# Designing a minibinder against an archaeal tetratricopeptide repeat protein

Target: MGSADEDIREGERLLNEFDYKGALARFDKAVKNAPNDPRGYFGKAEAAMGEQKASVDQILEWYRKAVDLDKKNVFYLTTLGSFCVEVGKFNEAEEFYNRATEIDEESAPLYYSEFAIGYYMRAPIIYEKFLDDKTMTMIKKKTLEYLLKAMDTTPAQAKQLIDAK

Starting binder: SMTEEEIERAIEERKERKELFKEFTAAVAAGDGKRLVELVDELIALIEKYNDPENAEFAKILIGLLELQKIRYRKIYGL

Computed backbone of the complex, before any changes:
């Protein structure tokens, strides 16, 4: 087990304990010892988002590096997509979401559910602009589109099932 | 602009949601349909916890669709 593996495990443990500063320090060490291991960059992005000190651009850079180093990692793609929704980069979010479902089509209904809730739970944009009525309408539309995809159903069919229940 | 409290609440919600979907992934991998149904109930609770009261009608629609998802999981996993 290399020292990068130990730093990754410890960084993840510290994230689970909400020690974002400690986690970031461990992921920094992992990146220095293994600059081609995507887990260090992904961990840095996760830790930095919890600490709330890094800029959106810095966090995006770390997420993108992790994706570049492991291009078919669906978890990285969906996490980056979710972050893009949070910061109002909706076109980019859709790109990463589409890549995720193309790679793992069997699990697509689960991913569609996650995308739907990510859009619905879209908190006020933390790192970008205030939400306006047009953006809120688009967010609600995306929420419903993805949830209906997750169930492989239409609005009319869903309404019939809800009413019959 | 958002208040510091609103930002912290949004970060808390995101963290809870990410942890919940990690459990969804694990339950699918384990073929644990009973756990999947429980996780949908936890997702409904998360929506209710963080819901904006001004979005109550939309939240009702989402929760209704999630109740349908529970029925689907029960059918898929023979529950």
């Amino acid at each position: 087990m290399g020292s990068a593996d130990e730093d990754i495990r410890e960084g993840e443990r510290l994230l689970n304990e909400f020690d974002y500063k400690g986690a970031l320090a461990r992921f920094d060490k992992a990146v220095k010892n293994a600059p081609n291991d995507p887990r260090g960059y992904f961990g840095k992005a996760e830790a930095a988002m919890g600490e709330q000190k890094a800029s959106v651009d810095q966090i995006l850079e770390w997420y993108r590096k992790a994706v570049d180093l492991d291009k078919k990692n669906v978890f990285y793609l969906t996490t980056l997509g979710s972050f893009c929704v949070e910061v109002g980069k909706f076109n980019e979010a859709e790109e990463f979401y589409n890549r995720a479902t193309e790679i793992d089509e069997e699990s697509a209904p689960l991913y569609y559910s996650e995308f739907a809730i990510g859009y619905y739970m879209r908190a006020p944009i933390i790192y970008e602009k205030f939400l306006d009525d047009k953006t809120m309408t688009m967010i609600k539309k995306k929420t419903l589109e993805y949830l209906l995809k997750a169930m492989d159903t239409t609005p009319a069919q869903a309404k019939q099932l809800i009413d019959a229940k | 602009s958002m208040t510091e409290e609103e930002i912290e609440r949004a970060i808390e919600e995101r963290k809870e949601r990410k942890e919940l979907f990690k459990e969804f992934t694990a339950a699918v991998a384990a073929g644990d349909g009973k756990r999947l149904v429980e996780l949908v109930d936890e997702l409904i609770a998360l929506i209710e916890k963080y819901n904006d009261p001004e979005n109550a009608e939309f939240a009702k629609i989402l929760i209704g669709l999630l109740e349908l998802q529970k029925i689907r999981y029960r059918k898929i996993y023979g529950l």

All structures and binding effects described here are computed predictions, not measurements.

## T25V/V40F

What happens when T25V in binder helix 1 joins V40F in helix 2?

Result: Predicted binding is much stronger, and this candidate becomes the incumbent. Position 25 trades a light touch on target L110 for one on Y111, while F40 newly grazes L110. Added nonpolar surface plausibly suits this hydrophobic patch, though such faint contacts hardly explain the large gain.

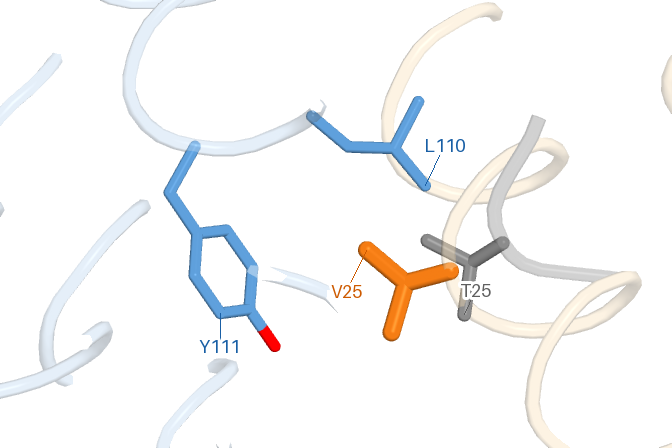
T25V near target L110 and Y111, with the old side chain gray, the new one orange and target residues blue. Only one of the repeated predictions is pictured each time, with dashes for its possible hydrogen bonds; the description keeps to bonds found in a majority of the models.

## R14Y/A59K

How does the incumbent respond to R14Y in helix 1 and A59K in helix 3?

Result: Predicted binding is weaker. Tyrosine rests against target I125 but gives up arginine's salt bridge with target E86. K59 only brushes target Y120, and the binder shifts. The lost charge pairing may contribute.

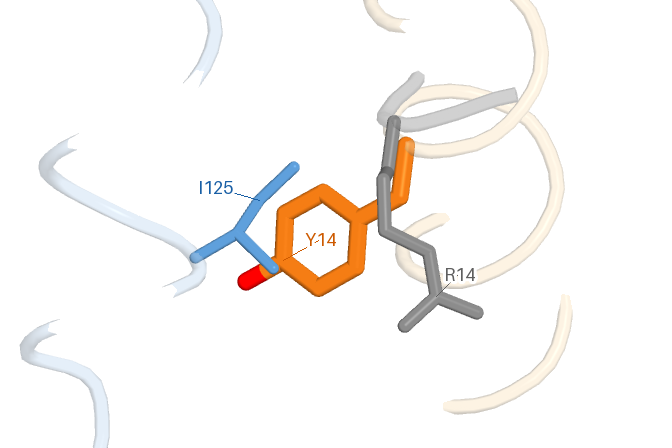
R14Y near target I125, with the old binder laid onto the new pose.

## L68V/R72N

What follows from shortening two helix 3 side chains with L68V/R72N?

Result: The candidate comes out far behind in the prediction. V68 still meets target M151 and adds L161, but N72 loses arginine's hydrogen bond to the M151 backbone, and the pose moves. Asparagine may be too short to reach.

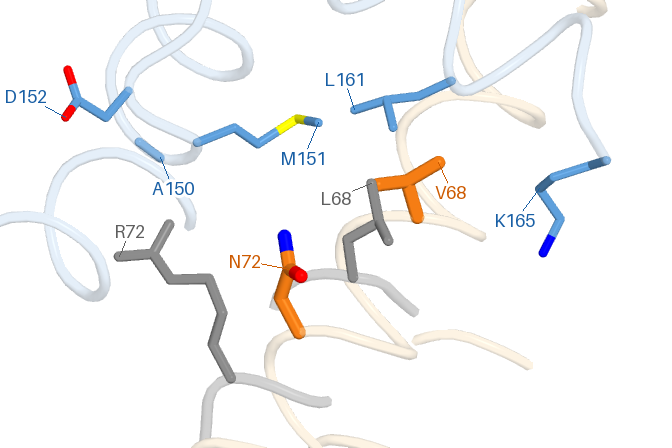
L68V/R72N near target A150, M151 and L161.

## D52P/L62V

How does D52P, in the loop before helix 3, fare with L62V in that helix?

Result: Predicted binding is greatly reduced. P52 skims target Y120, and V62 keeps leucine's partners, target Y120 and L147. Binder R17 switches its salt bridge from target E86 to E114. The local contacts leave the loss unexplained.

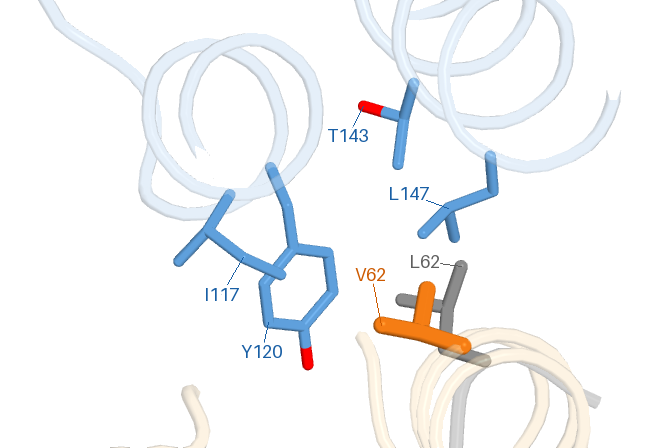
L62V near target Y120, T143 and L147.

## N55M/E57D

What is the effect of loop mutation N55M alongside E57D in helix 3?

Result: The pair is predicted to be very harmful. Methionine lies against target Y120 and M136 but loses asparagine's hydrogen bond to K140. Position 57 makes no lasting contact either way. Nonpolar packing may be a poor substitute for that bond.

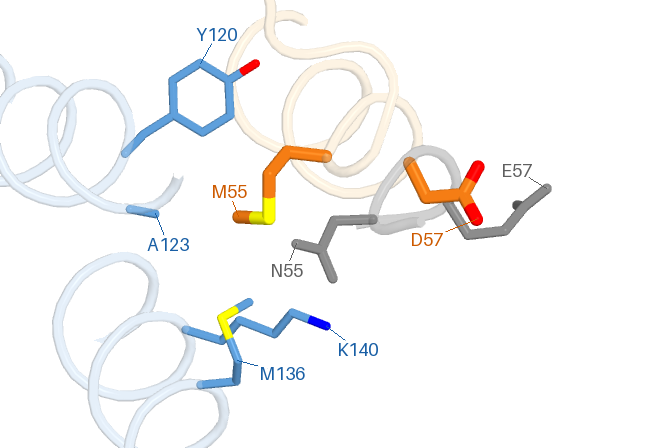
N55M/E57D near target Y120, M136 and K140.

## E54P/Y73F

Where do E54P in the loop and Y73F in helix 3 leave the binder?

Result: Predicted binding is far weaker. Position 54 stays clear of the target, while F73 loses tyrosine's contact with target L110. The missing hydroxyl could matter, as could proline's constraint on the loop.

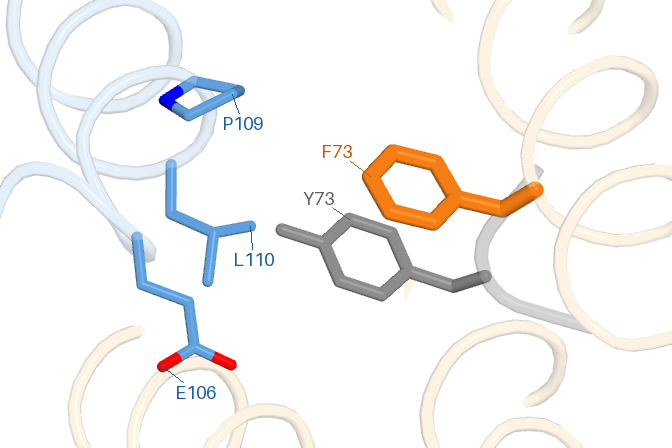
Y73F near target E106, P109 and L110.

## R17K/L68I

What do the conservative swaps R17K in helix 1 and L68I in helix 3 do?

Result: The candidate falls far behind in the prediction, with no reliable binding pose. In the incumbent, R17 pairs with target E86 and lies across I117 and G118, while L68 meets target M151. Preserving charge and hydrophobicity may not suffice when shapes change.

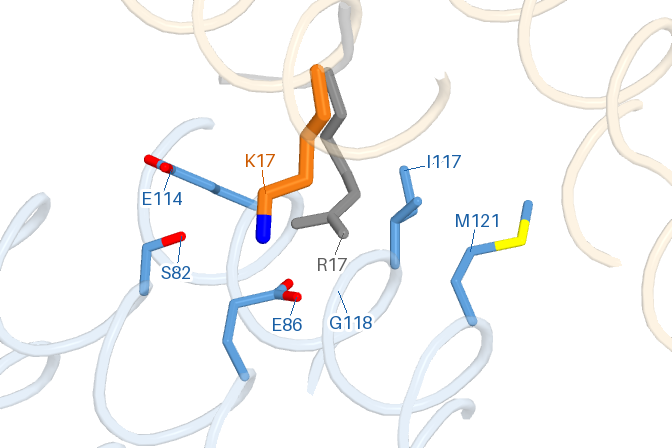
R17K near target E86, I117 and G118, with the variant laid onto the earlier pose.

## L43K/L66H

How do polar replacements L43K in helix 2 and L66H in helix 3 fare?

Result: Predicted binding drops sharply. The leucines only grazed target I117 and L147, respectively. K43 gains a salt bridge with target E114 and H66 brushes S113, but the binder shifts. The leucines may mainly support the binder's own core.

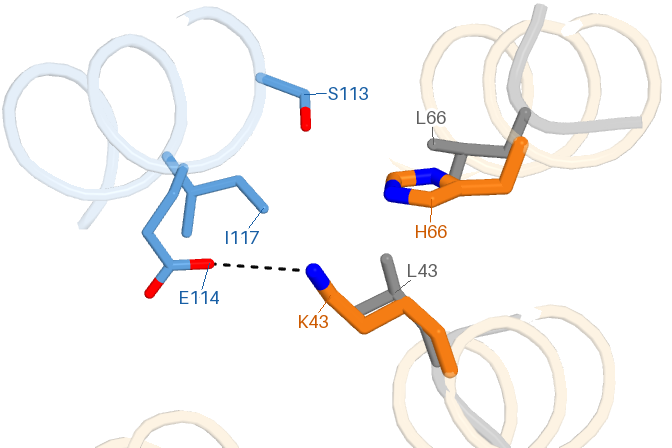
L43K/L66H near target S113, E114 and I117, with the old binder laid onto the new pose.

## F58H/L65F

What comes of F58H/L65F, both in helix 3?

Result: Predicted binding is much reduced. H58 retains target Y120 and K140 but loses T143 and L144, while F65 meets target L147 just as leucine did. A smaller, more polar ring probably fits the site at 58 less well.

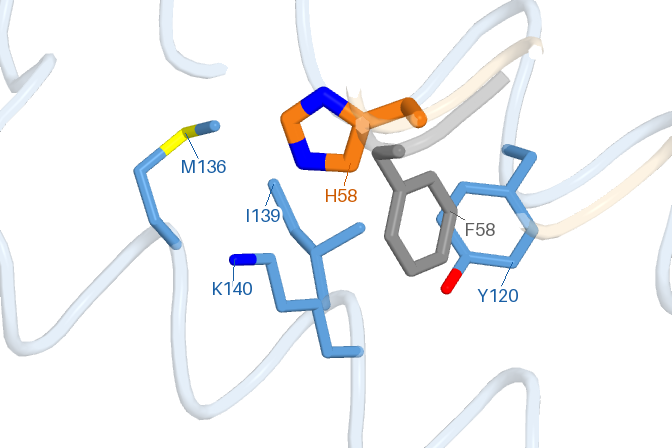
F58H near target Y120 and K140, with the old binder laid onto the new pose.

## F24L/F40V

What if F24L in helix 1 accompanies F40V, restoring the original helix 2 residue?

Result: This is predicted to be very harmful, and no dependable pose emerges. Both phenylalanines touch target L110 in the incumbent, F40 only lightly. Shrinking them together may leave that patch poorly covered or loosen the binder's core.

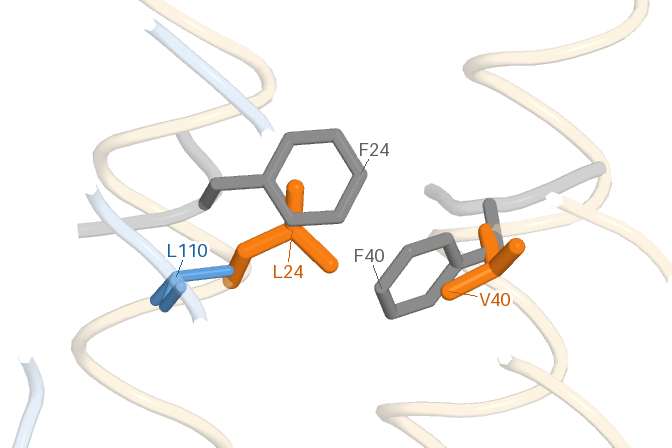
F24L/F40V near target L110.

## F58W/L62F

How does helix 3 take the larger side chains of F58W/L62F?

Result: The candidate trails far behind in the prediction. W58 keeps phenylalanine's partners and adds a hydrogen bond to the target K140 backbone, while F62 additionally reaches target T143 and L144. Yet the pose shifts, suggesting the extra bulk displaces the binder.

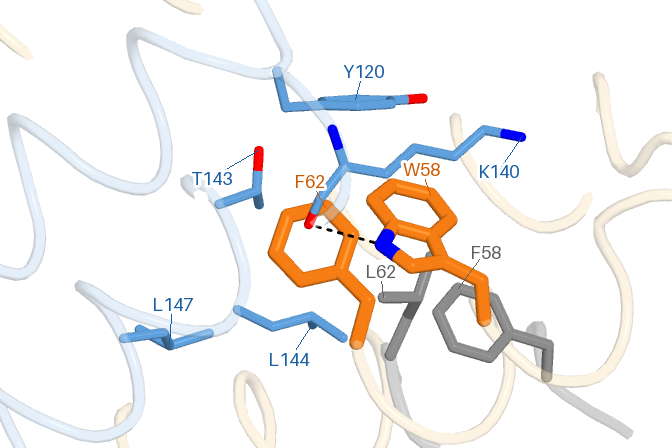
F58W/L62F near target Y120, K140, T143, L144 and L147, with the old binder laid onto the new pose.

## R17Y/N55Y

What happens with tyrosines in helix 1 and the loop, R17Y/N55Y?

Result: Predicted binding is much weaker. Y17 rests on target I117 and M121 without the E86 salt bridge. Y55 contacts target R122, M136 and K140 without the K140 hydrogen bond, and the binder moves. Again, packing seems a poor replacement for polar pairing.

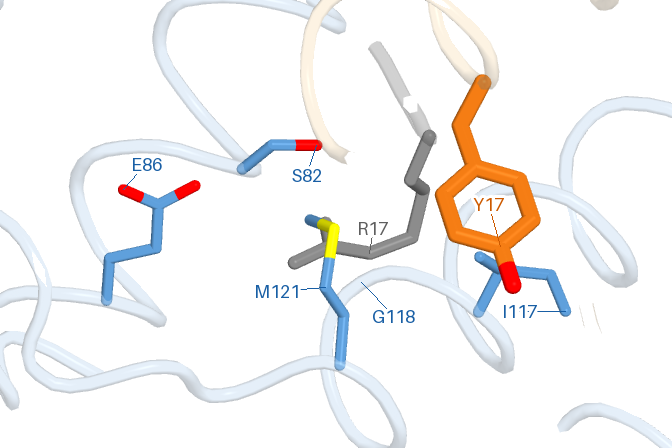
R17Y near target E86, I117 and M121.

## V25I/L66M

Do V25I in helix 1 and L66M in helix 3 change the prediction?

Result: Predicted binding is greatly reduced. I25 sits more fully against target Y111, and M66 brushes target S113 and I117 as well as L147. These modest changes do not explain the drop.

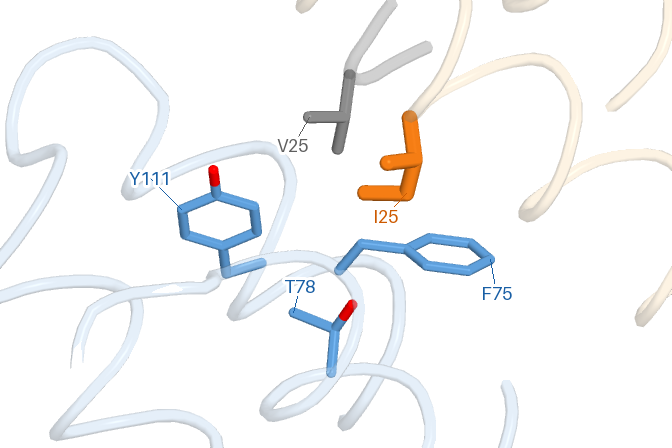
V25I near target F75, T78 and Y111.

## F24M/I47V

How do F24M in helix 1 and I47V in helix 2 compare with the incumbent?

Result: Predicted binding is improved, making this the new incumbent. M24 keeps target L110, while V47 keeps target I117 but releases M121. Binder E13 gains a salt bridge with target R122, and binder R14 trades its E86 salt bridge for a hydrogen bond to target S82. The slimmer side chains may let helix 1 settle better, though neither mutation is tested alone.

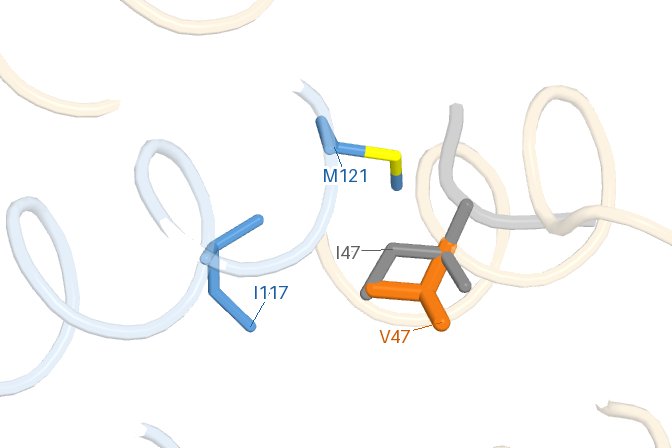
I47V near target I117 and M121.

## F21H/L66F

What is the effect of F21H in helix 1 with L66F in helix 3?

Result: The pair is predicted to be strongly harmful. H21 keeps target E114 and gains Y111 but leaves L110 and S113. F66 meets target I117, as leucine does. Histidine may be too small and polar to replace phenylalanine here.

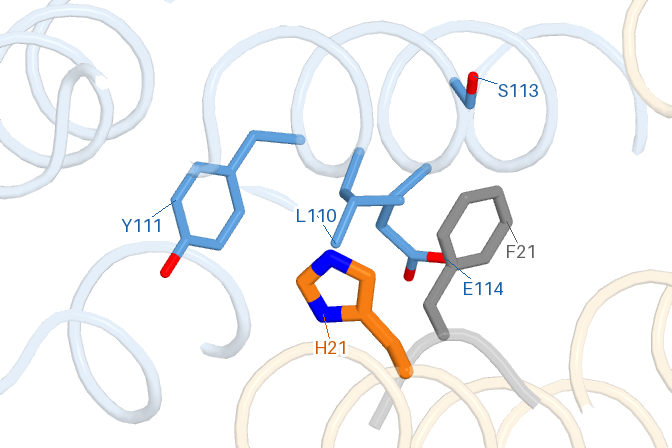
F21H near target L110, Y111, S113 and E114.

## F21L/R72E

How does F21L in helix 1 fare with R72E in helix 3?

Result: The candidate comes out behind in the prediction. L21 holds target L110 and E114 but exchanges S113 for Y111. E72 loses all steady contact, including arginine's hydrogen bonds to the backbone of target A150, M151 and T153. Glutamate normally cannot donate such bonds, a likely cost.

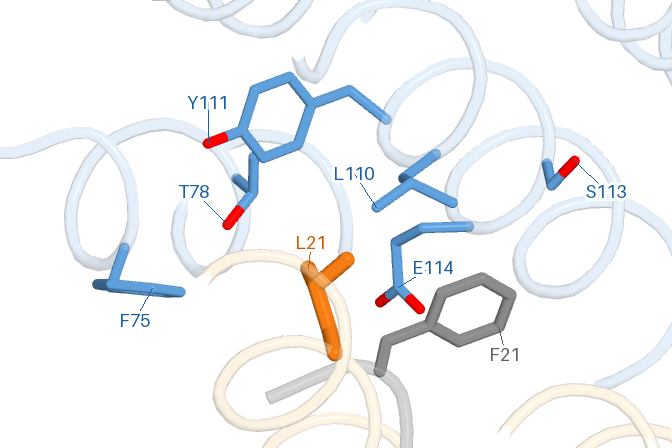
F21L near target L110, Y111, S113 and E114.

## What this target wants from a binder

The best design carries F24M/T25V/V40F/I47V. It comes out far ahead of the start in the prediction, with a confidently modelled interface.

Final binder: SMTEEEIERAIEERKERKELFKEMVAAVAAGDGKRLVELFDELIALVEKYNDPENAEFAKILIGLLELQKIRYRKIYGL

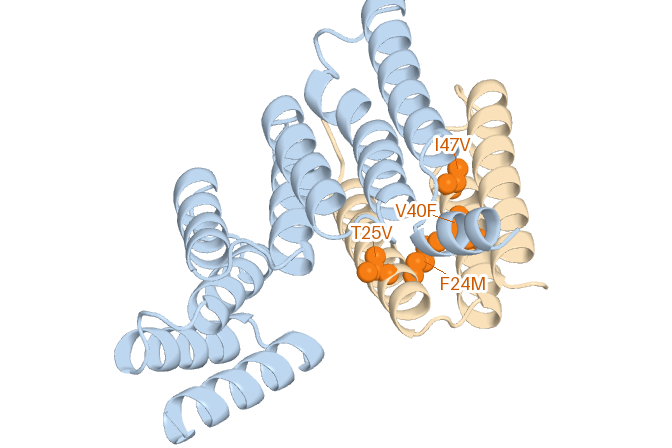
The final complex, with the target pale blue, the binder pale orange and side chains that differ from the start as orange spheres.

The predictions favor nonpolar cover for target L110, supplied by binder F21, M24, V25 and F40, with V47 and L66 against target I117. Along the target surface from Y120 to L147 and M151, they favor binder F58, L62, L65 and L68. Fit seems to matter more than bulk, since candidates with smaller or larger residues at 58 and 62 fall behind.

They also favor specific polar partners: binder R17 for target E86, E13 for target R122, and R72 for the target backbone around M151. Binder R14 hydrogen-bonds to target S82, and K18 pairs with target E114, though K18 is never varied.

The predictions argue against replacing these arginines, putting large nonpolar or aromatic residues at binder position 55, introducing proline into that loop, or making hydrophobic positions polar. Because every candidate changes two residues, each single-position preference remains an inference.